# Side-chain swaps in a nanobody against a DUF2141 protein

The target was a DUF2141 domain-containing protein from Roseobacteraceae.

Target sequence, possibly a single domain: MNKLFALTLFGAVLPLGALAEGVTLTVEGLRNDRGEVLVAVFDQAEAFDRLDFDKVVDFAEIPAHMGQVVHQFRALTSGPYAIFLFHDENSDQDLNFEGTTLLEGLGASGAANSGDDPDFSAASFPSGPVRIKVHYEE

Starting nanobody, numbered sequentially rather than by an antibody scheme: QVQLQESGGGLVQAGGSLRLSCAASGTTRSILLMGWYRQAPGKEREFVATINVVGSTNYADSVKGRFTISRDNAKNTVYLQMNSLKPEDTAVYYCAVQKGFSPGSVYWGQGTQVTVSS

Folding the sequences together gives this model.
């Protein structure tokens, strides 16, 4: 059991239209409807660069749908932020490996291509809309 | 390139304990998987334990209940607490990490000797 994701209780949001504040996350490239997208939001460079999940400012557990999903983080009105996420297809709240092979898709803000690995400076964005593509190993 | 430095090995009597550390440097990004492998003289390298970036662990059956892997993401450091050591645990212990999204990007340390006397 991953301690960082065991506390994720609320990801449902009916945002919106009245108040266009916070971060609007669009997650793209999801390969199926299985499981959830687990999202970690950071506002500190060192925490993001090390993926120190004890220092996140917000989490979400978003039901996956093939193609894309959208989620609103209404409280995130300041910035800058950076995001790390993965597609937890089997709903075990774990980033699964077989040996050294990653079995699930990953994404990060600022990572436009498979193999991109941005630090906070390259990944950070102000409050507002952000789009993140999920990449899977072949 | 990621560079790995193991420490904490040594000579210990059977039933004793050691704590290994491995610090990763040369990267500004998280390490998605960290682990320990060992190789005894004349044997193939074998898996000991791994811990992924979210803290989930896996252990070889021969060490379950005696060894505990942990990591400090802020320091990019992985630890192996080895209790109830046996002579068969004698080996060179290697740290290994998988960095980033690139498949098969595994980096190895130089190893630290653990010797368990009976």
């Amino acid at each position: 059991m991953n301690k960082l994701f065991a506390l994720t209780l609320f990801g449902a949001v009916l945002p919106l239209g009245a108040l266009a504040e916070g971060v609007t996350l669009t997650v793209e490239g999801l390969r199926n409807d299985r499981g959830e997208v687990l999202v970690a939001v950071f506002d500190q460079a060192e925490a993001f660069d090390r993926l120190d999940f004890d220092k996140v400012v917000d989490f979400a557990e978003i039901p996956a749908h093939m193609g894309q999903v959208v989620h609103q983080f209404r409280a995130l009105t300041s910035g800058p932020y950076a995001i790390f996420l993965f597609h937890d297809e089997n709903s075990d709240q774990d980033l699964n490996f077989e040996g050294t092979t990653l079995l699930e898709g990953l994404g990060a803000s600022g990572a436009a291509n498979s193999g991109d690995d941005p630090d906070f400076s390259a990944a950070s964005f102000p409050s507002g809309p952000v789009r993140i593509k999920v990449h899977y190993e072949e | 390139q990621v560079q790995l430095q193991e420490s904490g090995g040594g000579l210990v009597q059977a039933g004793g304990s050691l704590r290994l550390s491995c610090a990763a440097s040369g990267t500004t990004r998280s390490i998605l998987l960290m682990g320990w492998y060992r190789q005894a003289p004349g044997k193939e390298r074998e898996f000991v334990a791994t811990i992924n970036v979210v803290g989930s662990t896996n252990y070889a059956d021969s060490v379950k209940g005696r060894f505990t892997i942990s990591r400090d993401n802020a320091k990019n450091t992985v630890y192996l607490q080895m209790n109830s050591l046996k002579p068969e645990d004698t080996a060179v212990y290697y740290c290994a990490v998988q960095k980033g999204f690139s498949p098969g990007s595994v980096y190895w340390g130089q190893g630290t000797q653990v010797t368990v006397s009976s």

All structures and binding effects described here were predicted by computation, and none was measured.

## V53L and S102A

Swapping in V53L and S102A made the modelled interaction weaker, so the starting design remained the baseline. In the binder's CDR2, Val53 had rested against target Leu51 and Phe53, while Ser102 in CDR3 only grazed target Gly115. The variant could not be placed reliably. Leucine may have been too long for the valine site, but the loss of the serine hydroxyl could also have mattered.

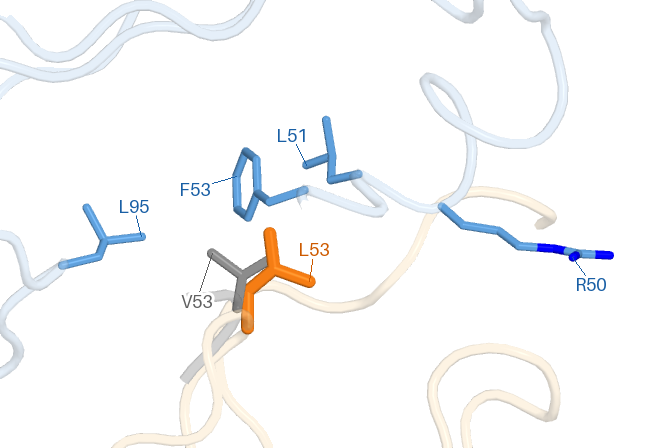
V53L near target Leu51 and Phe53, with the old side chain gray, the new one orange and target residues blue. In every panel, a dashed line is a polar contact in that particular model; the text follows the consensus of the predictions, so the two can differ.

## R29S, V54F and V106T

With R29S, V54F and V106T, the modelled interaction got stronger, and this variant became the baseline. In CDR1, Arg29 had made a salt bridge with target Asp117 and a hydrogen bond to the Pro118 backbone; serine gave these up and touched only target Asp49. Binder Val54 had reached just target Phe53, whereas phenylalanine also met Phe86, Asp94 and Leu95. Binder position 106 stayed against target Thr100. The ring's wider coverage of a largely hydrophobic patch plausibly drove the gain, though no variant isolated it.

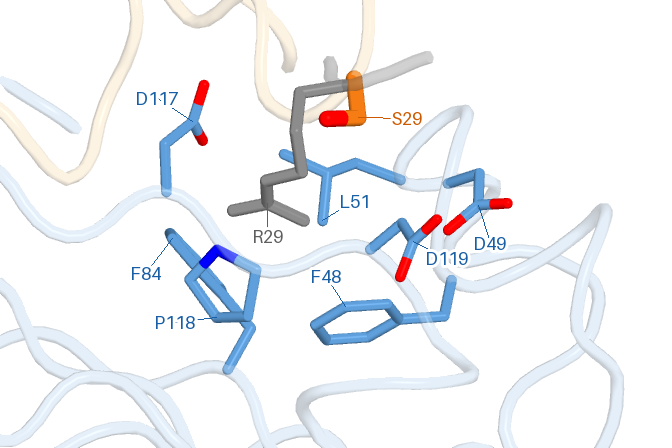
R29S with target Phe48, Asp49, Asp117, Pro118 and Asp119.

## L33P and F101W

The pair L33P and F101W was computed to be highly unfavorable and was dropped. Binder Leu33 had leaned on target Phe97, and binder Phe101 had nestled among target Phe84, Gly107, Ala108 and Pro118. No trustworthy pose emerged. Proline could have distorted the end of CDR1, or tryptophan could have overfilled the phenylalanine's site.

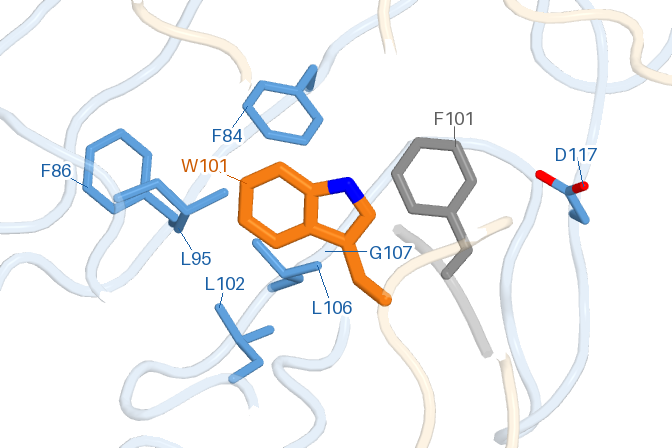
F101W laid onto the earlier pose, near target Phe84, Phe86, Leu106 and Gly107.

## N52G and F54G

N52G with F54G left the modelled interaction much weaker, and the baseline stood. Binder Asn52 had hydrogen-bonded to target Asp94 and the Leu95 backbone, beside the patch covered by binder Phe54. Glycines removed both side chains and probably loosened CDR2, which would account for the lack of a dependable pose.

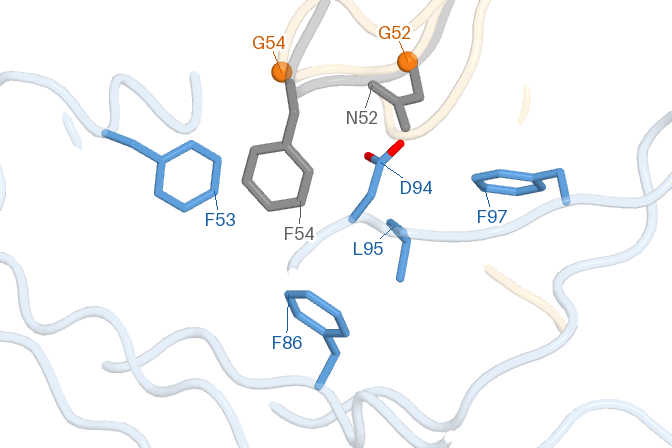
F54G and N52G laid onto the earlier pose, beside target Phe53, Phe86, Asp94, Leu95 and Phe97.

## S56Y and G100S

Combining S56Y and G100S was computed to be very unfavorable, and neither was kept. The binder's Ser56 had hydrogen-bonded to target Asp94, and its Gly100 had brushed target Leu106. The variant's position was uncertain. Tyrosine may have been too long to preserve that bond, or CDR3 may have needed the backbone freedom of glycine.

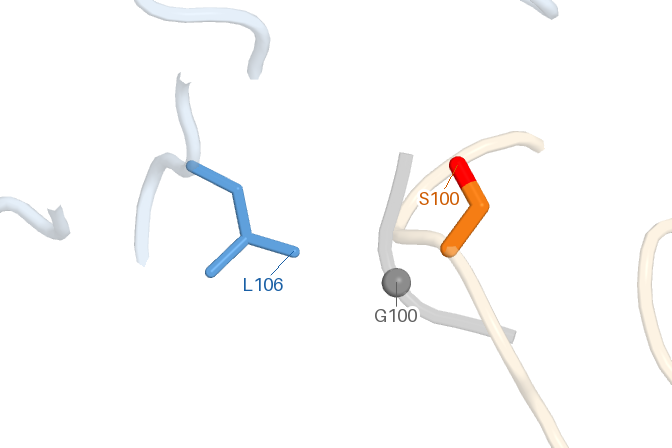
G100S laid onto the earlier pose, next to target Leu106.

## F101L and S102V

After F101L and S102V, the modelled interaction was essentially unchanged, and the baseline was retained. The pose, however, was different. Binder Leu101 still met target Phe84, but traded the phenylalanine's other partners for Ala40, Phe53, Leu85 and Phe86. Binder Val102 touched target Gln93, where serine had hydrogen-bonded to the Gly115 backbone. The tie therefore said little about how these side chains suited the original arrangement.

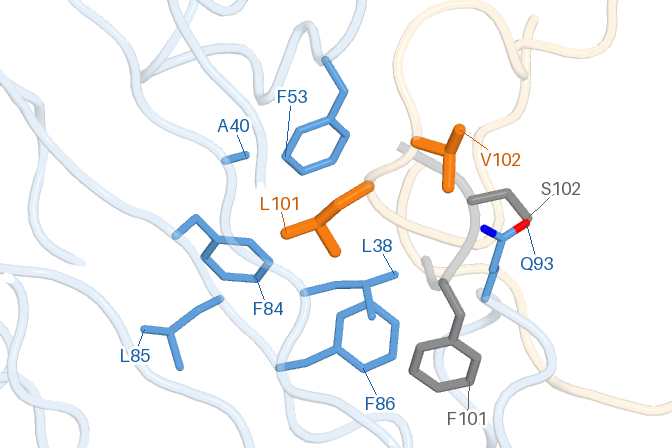
F101L and S102V, with the old binder laid onto the new pose, among target Ala40, Phe53, Phe84, Phe86 and Gln93.

## Q98L and G104P

Introducing Q98L and G104P into CDR3 made the modelled interaction much stronger, and both entered the baseline. Binder Leu98 lay against target Phe97 as glutamine had, but offered the ring a wholly nonpolar partner. Binder Gly104 had made a backbone hydrogen bond to target Glu137; proline instead rested on target Leu102. Binder Phe101 also gained target Phe48, although binder Pro103 lost Glu137. A stiffer loop and better hydrophobic matching could each have contributed.

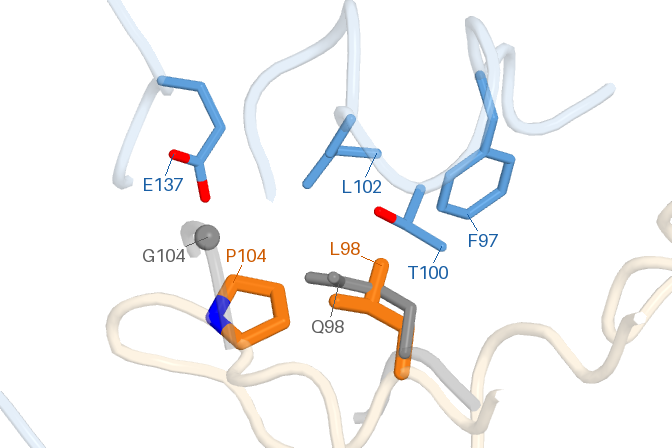
Q98L and G104P with target Phe97, Thr100, Leu102 and Glu137.

## G100V and F101L

The modelled interaction got far weaker with G100V and F101L, which were discarded. Binder Val100 pressed more fully on target Leu106 than glycine had. Leu101, however, left the pocket of target Phe48, Phe84, Leu106, Ala108 and Pro118, touching Asp117 and making backbone hydrogen bonds with Gly115 and Asp116 instead. Those polar contacts apparently could not replace a buried ring. Since F101L had been tolerated in another pose, the valine may have shared responsibility.

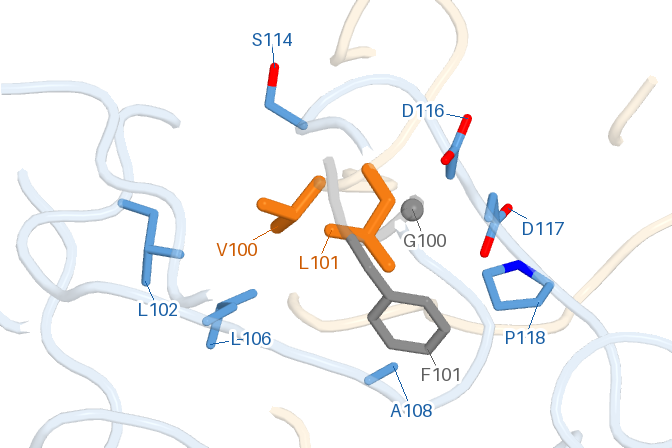
F101L and G100V near target Leu106, Ala108, Asp116, Asp117 and Pro118.

## L33Y, F54Q and S56V

Together, L33Y, F54Q and S56V were computed to be strongly unfavorable, leaving the baseline in place. The model found no convincing pose. Tyrosine added bulk where binder Leu33 met target Phe97 and Thr100, glutamine brought a polar amide to the patch around target Phe53 and Phe86, and valine lacked the hydroxyl that had bonded to target Asp94. Any of these could have been costly.

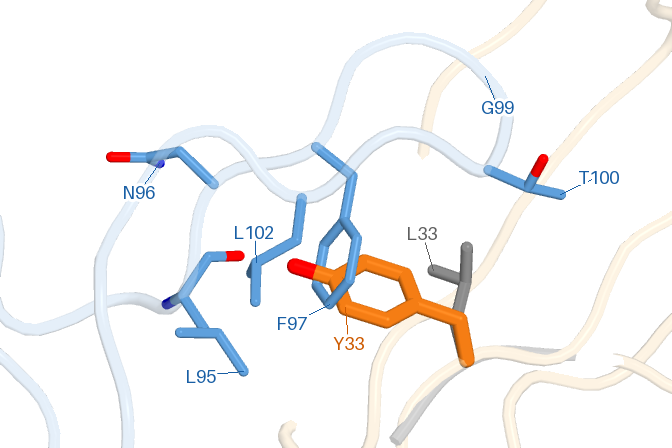
L33Y laid onto the earlier pose, near target Leu95, Phe97, Gly99 and Thr100.

## N52D and L98F

N52D plus L98F sharply weakened the modelled interaction and was set aside. The binder's Asn52 and Leu98 had both touched target Phe97, but the variant had no reliable placement. Aspartate cannot donate hydrogen bonds as asparagine does, and its charge would be expected to repel target Asp94. The larger ring at binder position 98 may have added crowding.

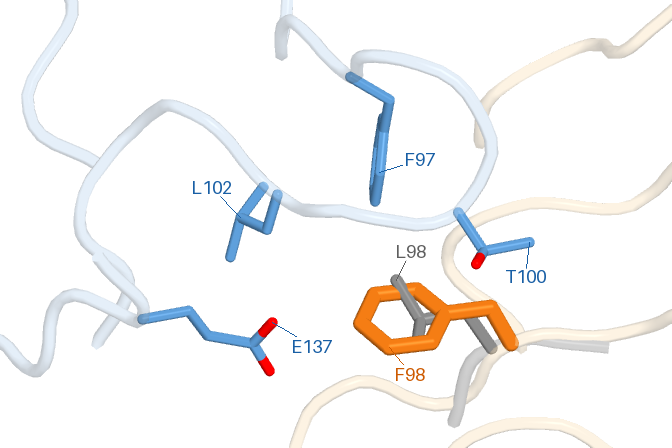
L98F with target Phe97, Thr100, Leu102 and Glu137.

## S29N and L33I

S29N and L33I were computed to be favorable, and the baseline took on both. Binder Asn29 kept serine's contact with target Asp49, reached Asp119, and hydrogen-bonded to the Asp117 side chain and the backbones of Asp117 and Pro118. An amide both donates and accepts hydrogen bonds, which seemed to suit this acidic loop. Binder Ile33 retained target Phe97 and Thr100, while binder Thr50 and Asn58 gained bonds to the backbones of target Gly99 and Phe97, respectively. Binder Leu98 lost Phe97, so the changes extended beyond the swapped positions.

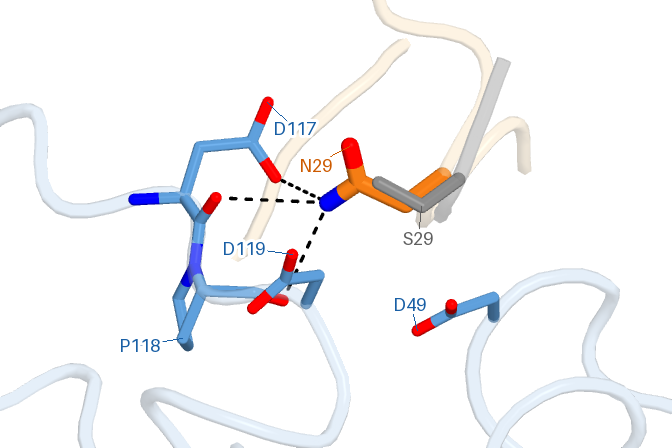
S29N beside target Asp49, Asp117, Pro118 and Asp119.

## N29R and N52T

The variant carrying N29R and N52T had a far weaker modelled interaction and was not retained. Despite the surrounding aspartates, binder Arg29 formed no salt bridge. It kept the bond to the target's Asp117 backbone but lost those to the Asp117 side chain and Pro118 backbone. Binder Thr52 still bonded to target Asp94, but no longer to the Leu95 backbone. Both asparagines appeared to have geometry that their replacements only partly reproduced.

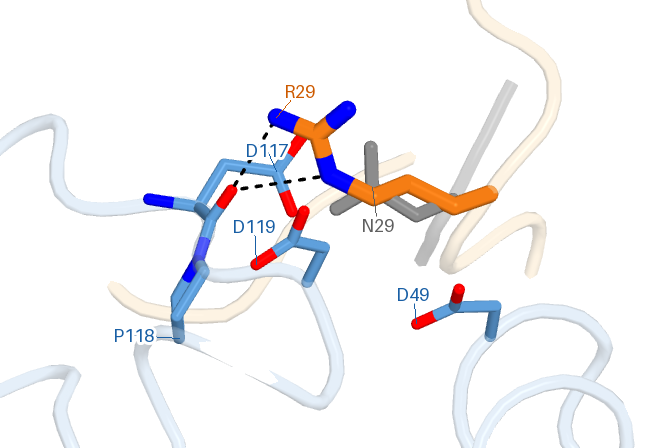
N29R beside target Asp49, Asp117, Pro118 and Asp119.

## F54G, F101L and P104A

Applying F54G, F101L and P104A was computed to be very unfavorable, so the baseline held. The swaps removed the binder's ring from the target Phe53 and Phe86 patch, shrank the side chain in the Phe48 and Phe84 pocket, and replaced a proline now lying against target Leu106. The pose became uncertain, perhaps because hydrophobic coverage and loop rigidity fell together.

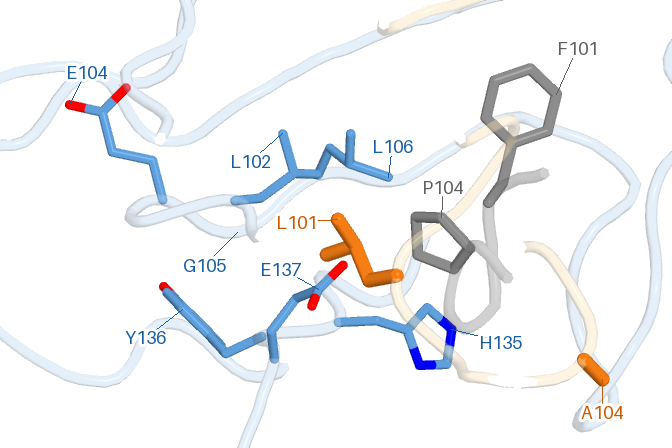
F101L and P104A laid onto the earlier pose, near target Leu102, Leu106, His135 and Glu137.

## S30L and F54L

With S30L and F54L, the modelled interaction got weaker, and both were dropped. Binder Leu30 kept the backbone bond to target Asp49 and touched Leu51, Asp117 and Pro118, but lost serine's hydrogen bond to Asp117. Binder Leu54 retained target Phe53 and Phe86 while exchanging Leu95 for Asp94. Binder Phe101 also slipped away from target Phe48 and Pro118. The new nonpolar contacts seemingly did not repay these losses.

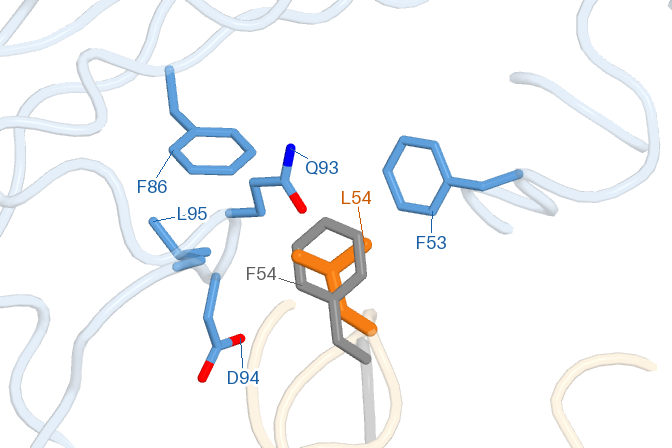
F54L with target Phe53, Phe86, Asp94 and Leu95.

## S102F and T106W

S102F and T106W made the modelled interaction much weaker and were not adopted. Binder Phe102 spread along target Ala111 through Ser114, keeping serine's contacts with Gly115 and His135 but losing its bond to the Asp116 backbone. Binder Trp106 bonded to the backbone of target Thr100, where threonine had bonded to the side chain, and binder Ile33 and Tyr37 lost interactions with that residue. The contacts did not readily explain so large a drop.

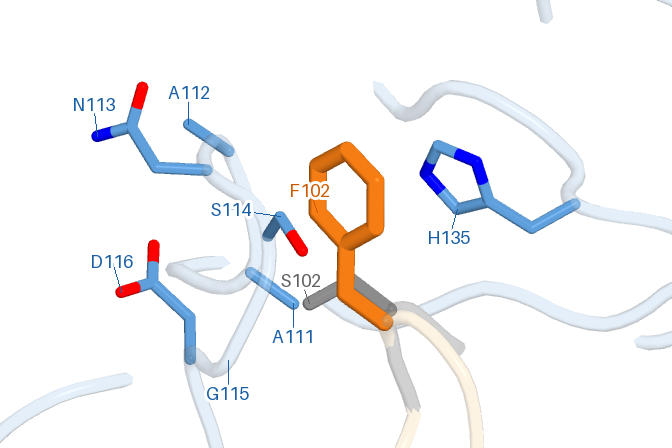
S102F along target Ala111 through Asp116, with His135.

## N52F, L98F and G100I

The combination of N52F, L98F and G100I was computed to be highly unfavorable and left the baseline unchanged. No credible pose was found. Phenylalanine could not supply binder Asn52's bonds to target Asp94 and Leu95. The other swaps may have crowded CDR3, where Leu98 had met target Thr100 and Leu102, and Gly100 had skimmed target Leu106 and Asp117.

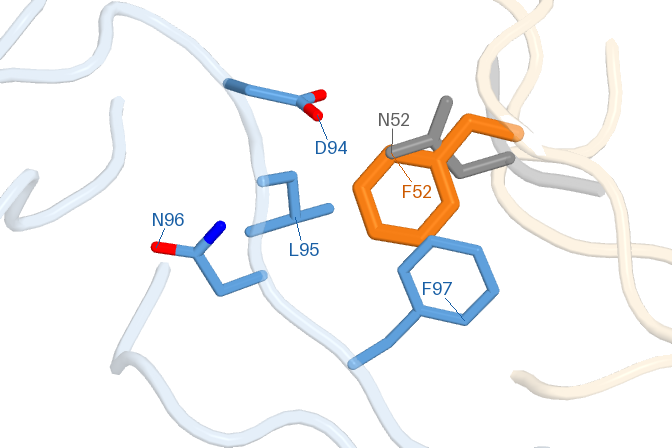
N52F laid onto the earlier pose, beside target Asp94, Leu95, Asn96 and Phe97.

## What this target wants from a binder

The best design was the baseline established by S29N and L33I, which also carried V54F, Q98L, G104P and V106T. Its modelled interaction was much stronger than the starting design's, and its interface was predicted with confidence.

Best design: QVQLQESGGGLVQAGGSLRLSCAASGTTNSILIMGWYRQAPGKEREFVATINVFGSTNYADSVKGRFTISRDNAKNTVYLQMNSLKPEDTAVYYCAVLKGFSPPSTYWGQGTQVTVSS

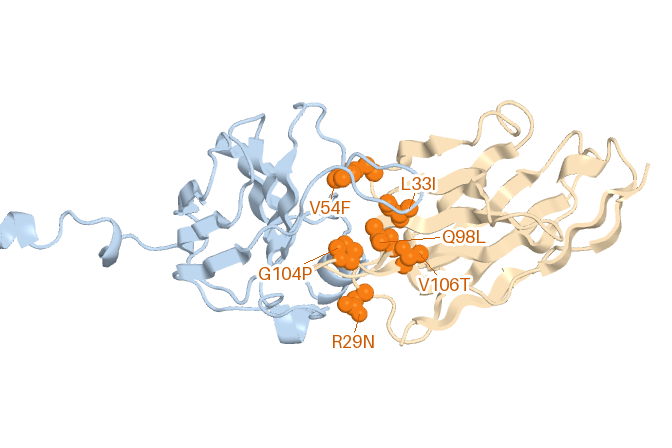
The whole final complex, with the target pale blue, the binder pale orange and side chains that differ from the start as orange spheres.

The predictions favored phenylalanine at binder position 101, in the pocket around target Phe48, Phe84 and Leu106, and at position 54, against target Phe53, Phe86 and Leu95. Binder Val53, Ile33, Leu98 and Pro104 supplied moderately sized nonpolar support.

Around these, the predictions favored compact hydrogen-bonding side chains. The binder's Asn52 and Ser56 engaged target Asp94, its Asn29 and Ser30 engaged target Asp117, and its Ser102 and Thr106 met the target's Asp116 backbone and Thr100, respectively. Binder Lys99 provided the salt bridge to target Asp117.

Because swaps were always combined, individual preferences remained inferences. The predictions argued against shrinking either phenylalanine, replacing binder Asn52 or Gly100, and putting large aromatics at binder positions 33, 56, 98, 102 or 106. Overall, they favored rings on the target's hydrophobic patches and short, neutral hydrogen-bonding partners along its acidic loops.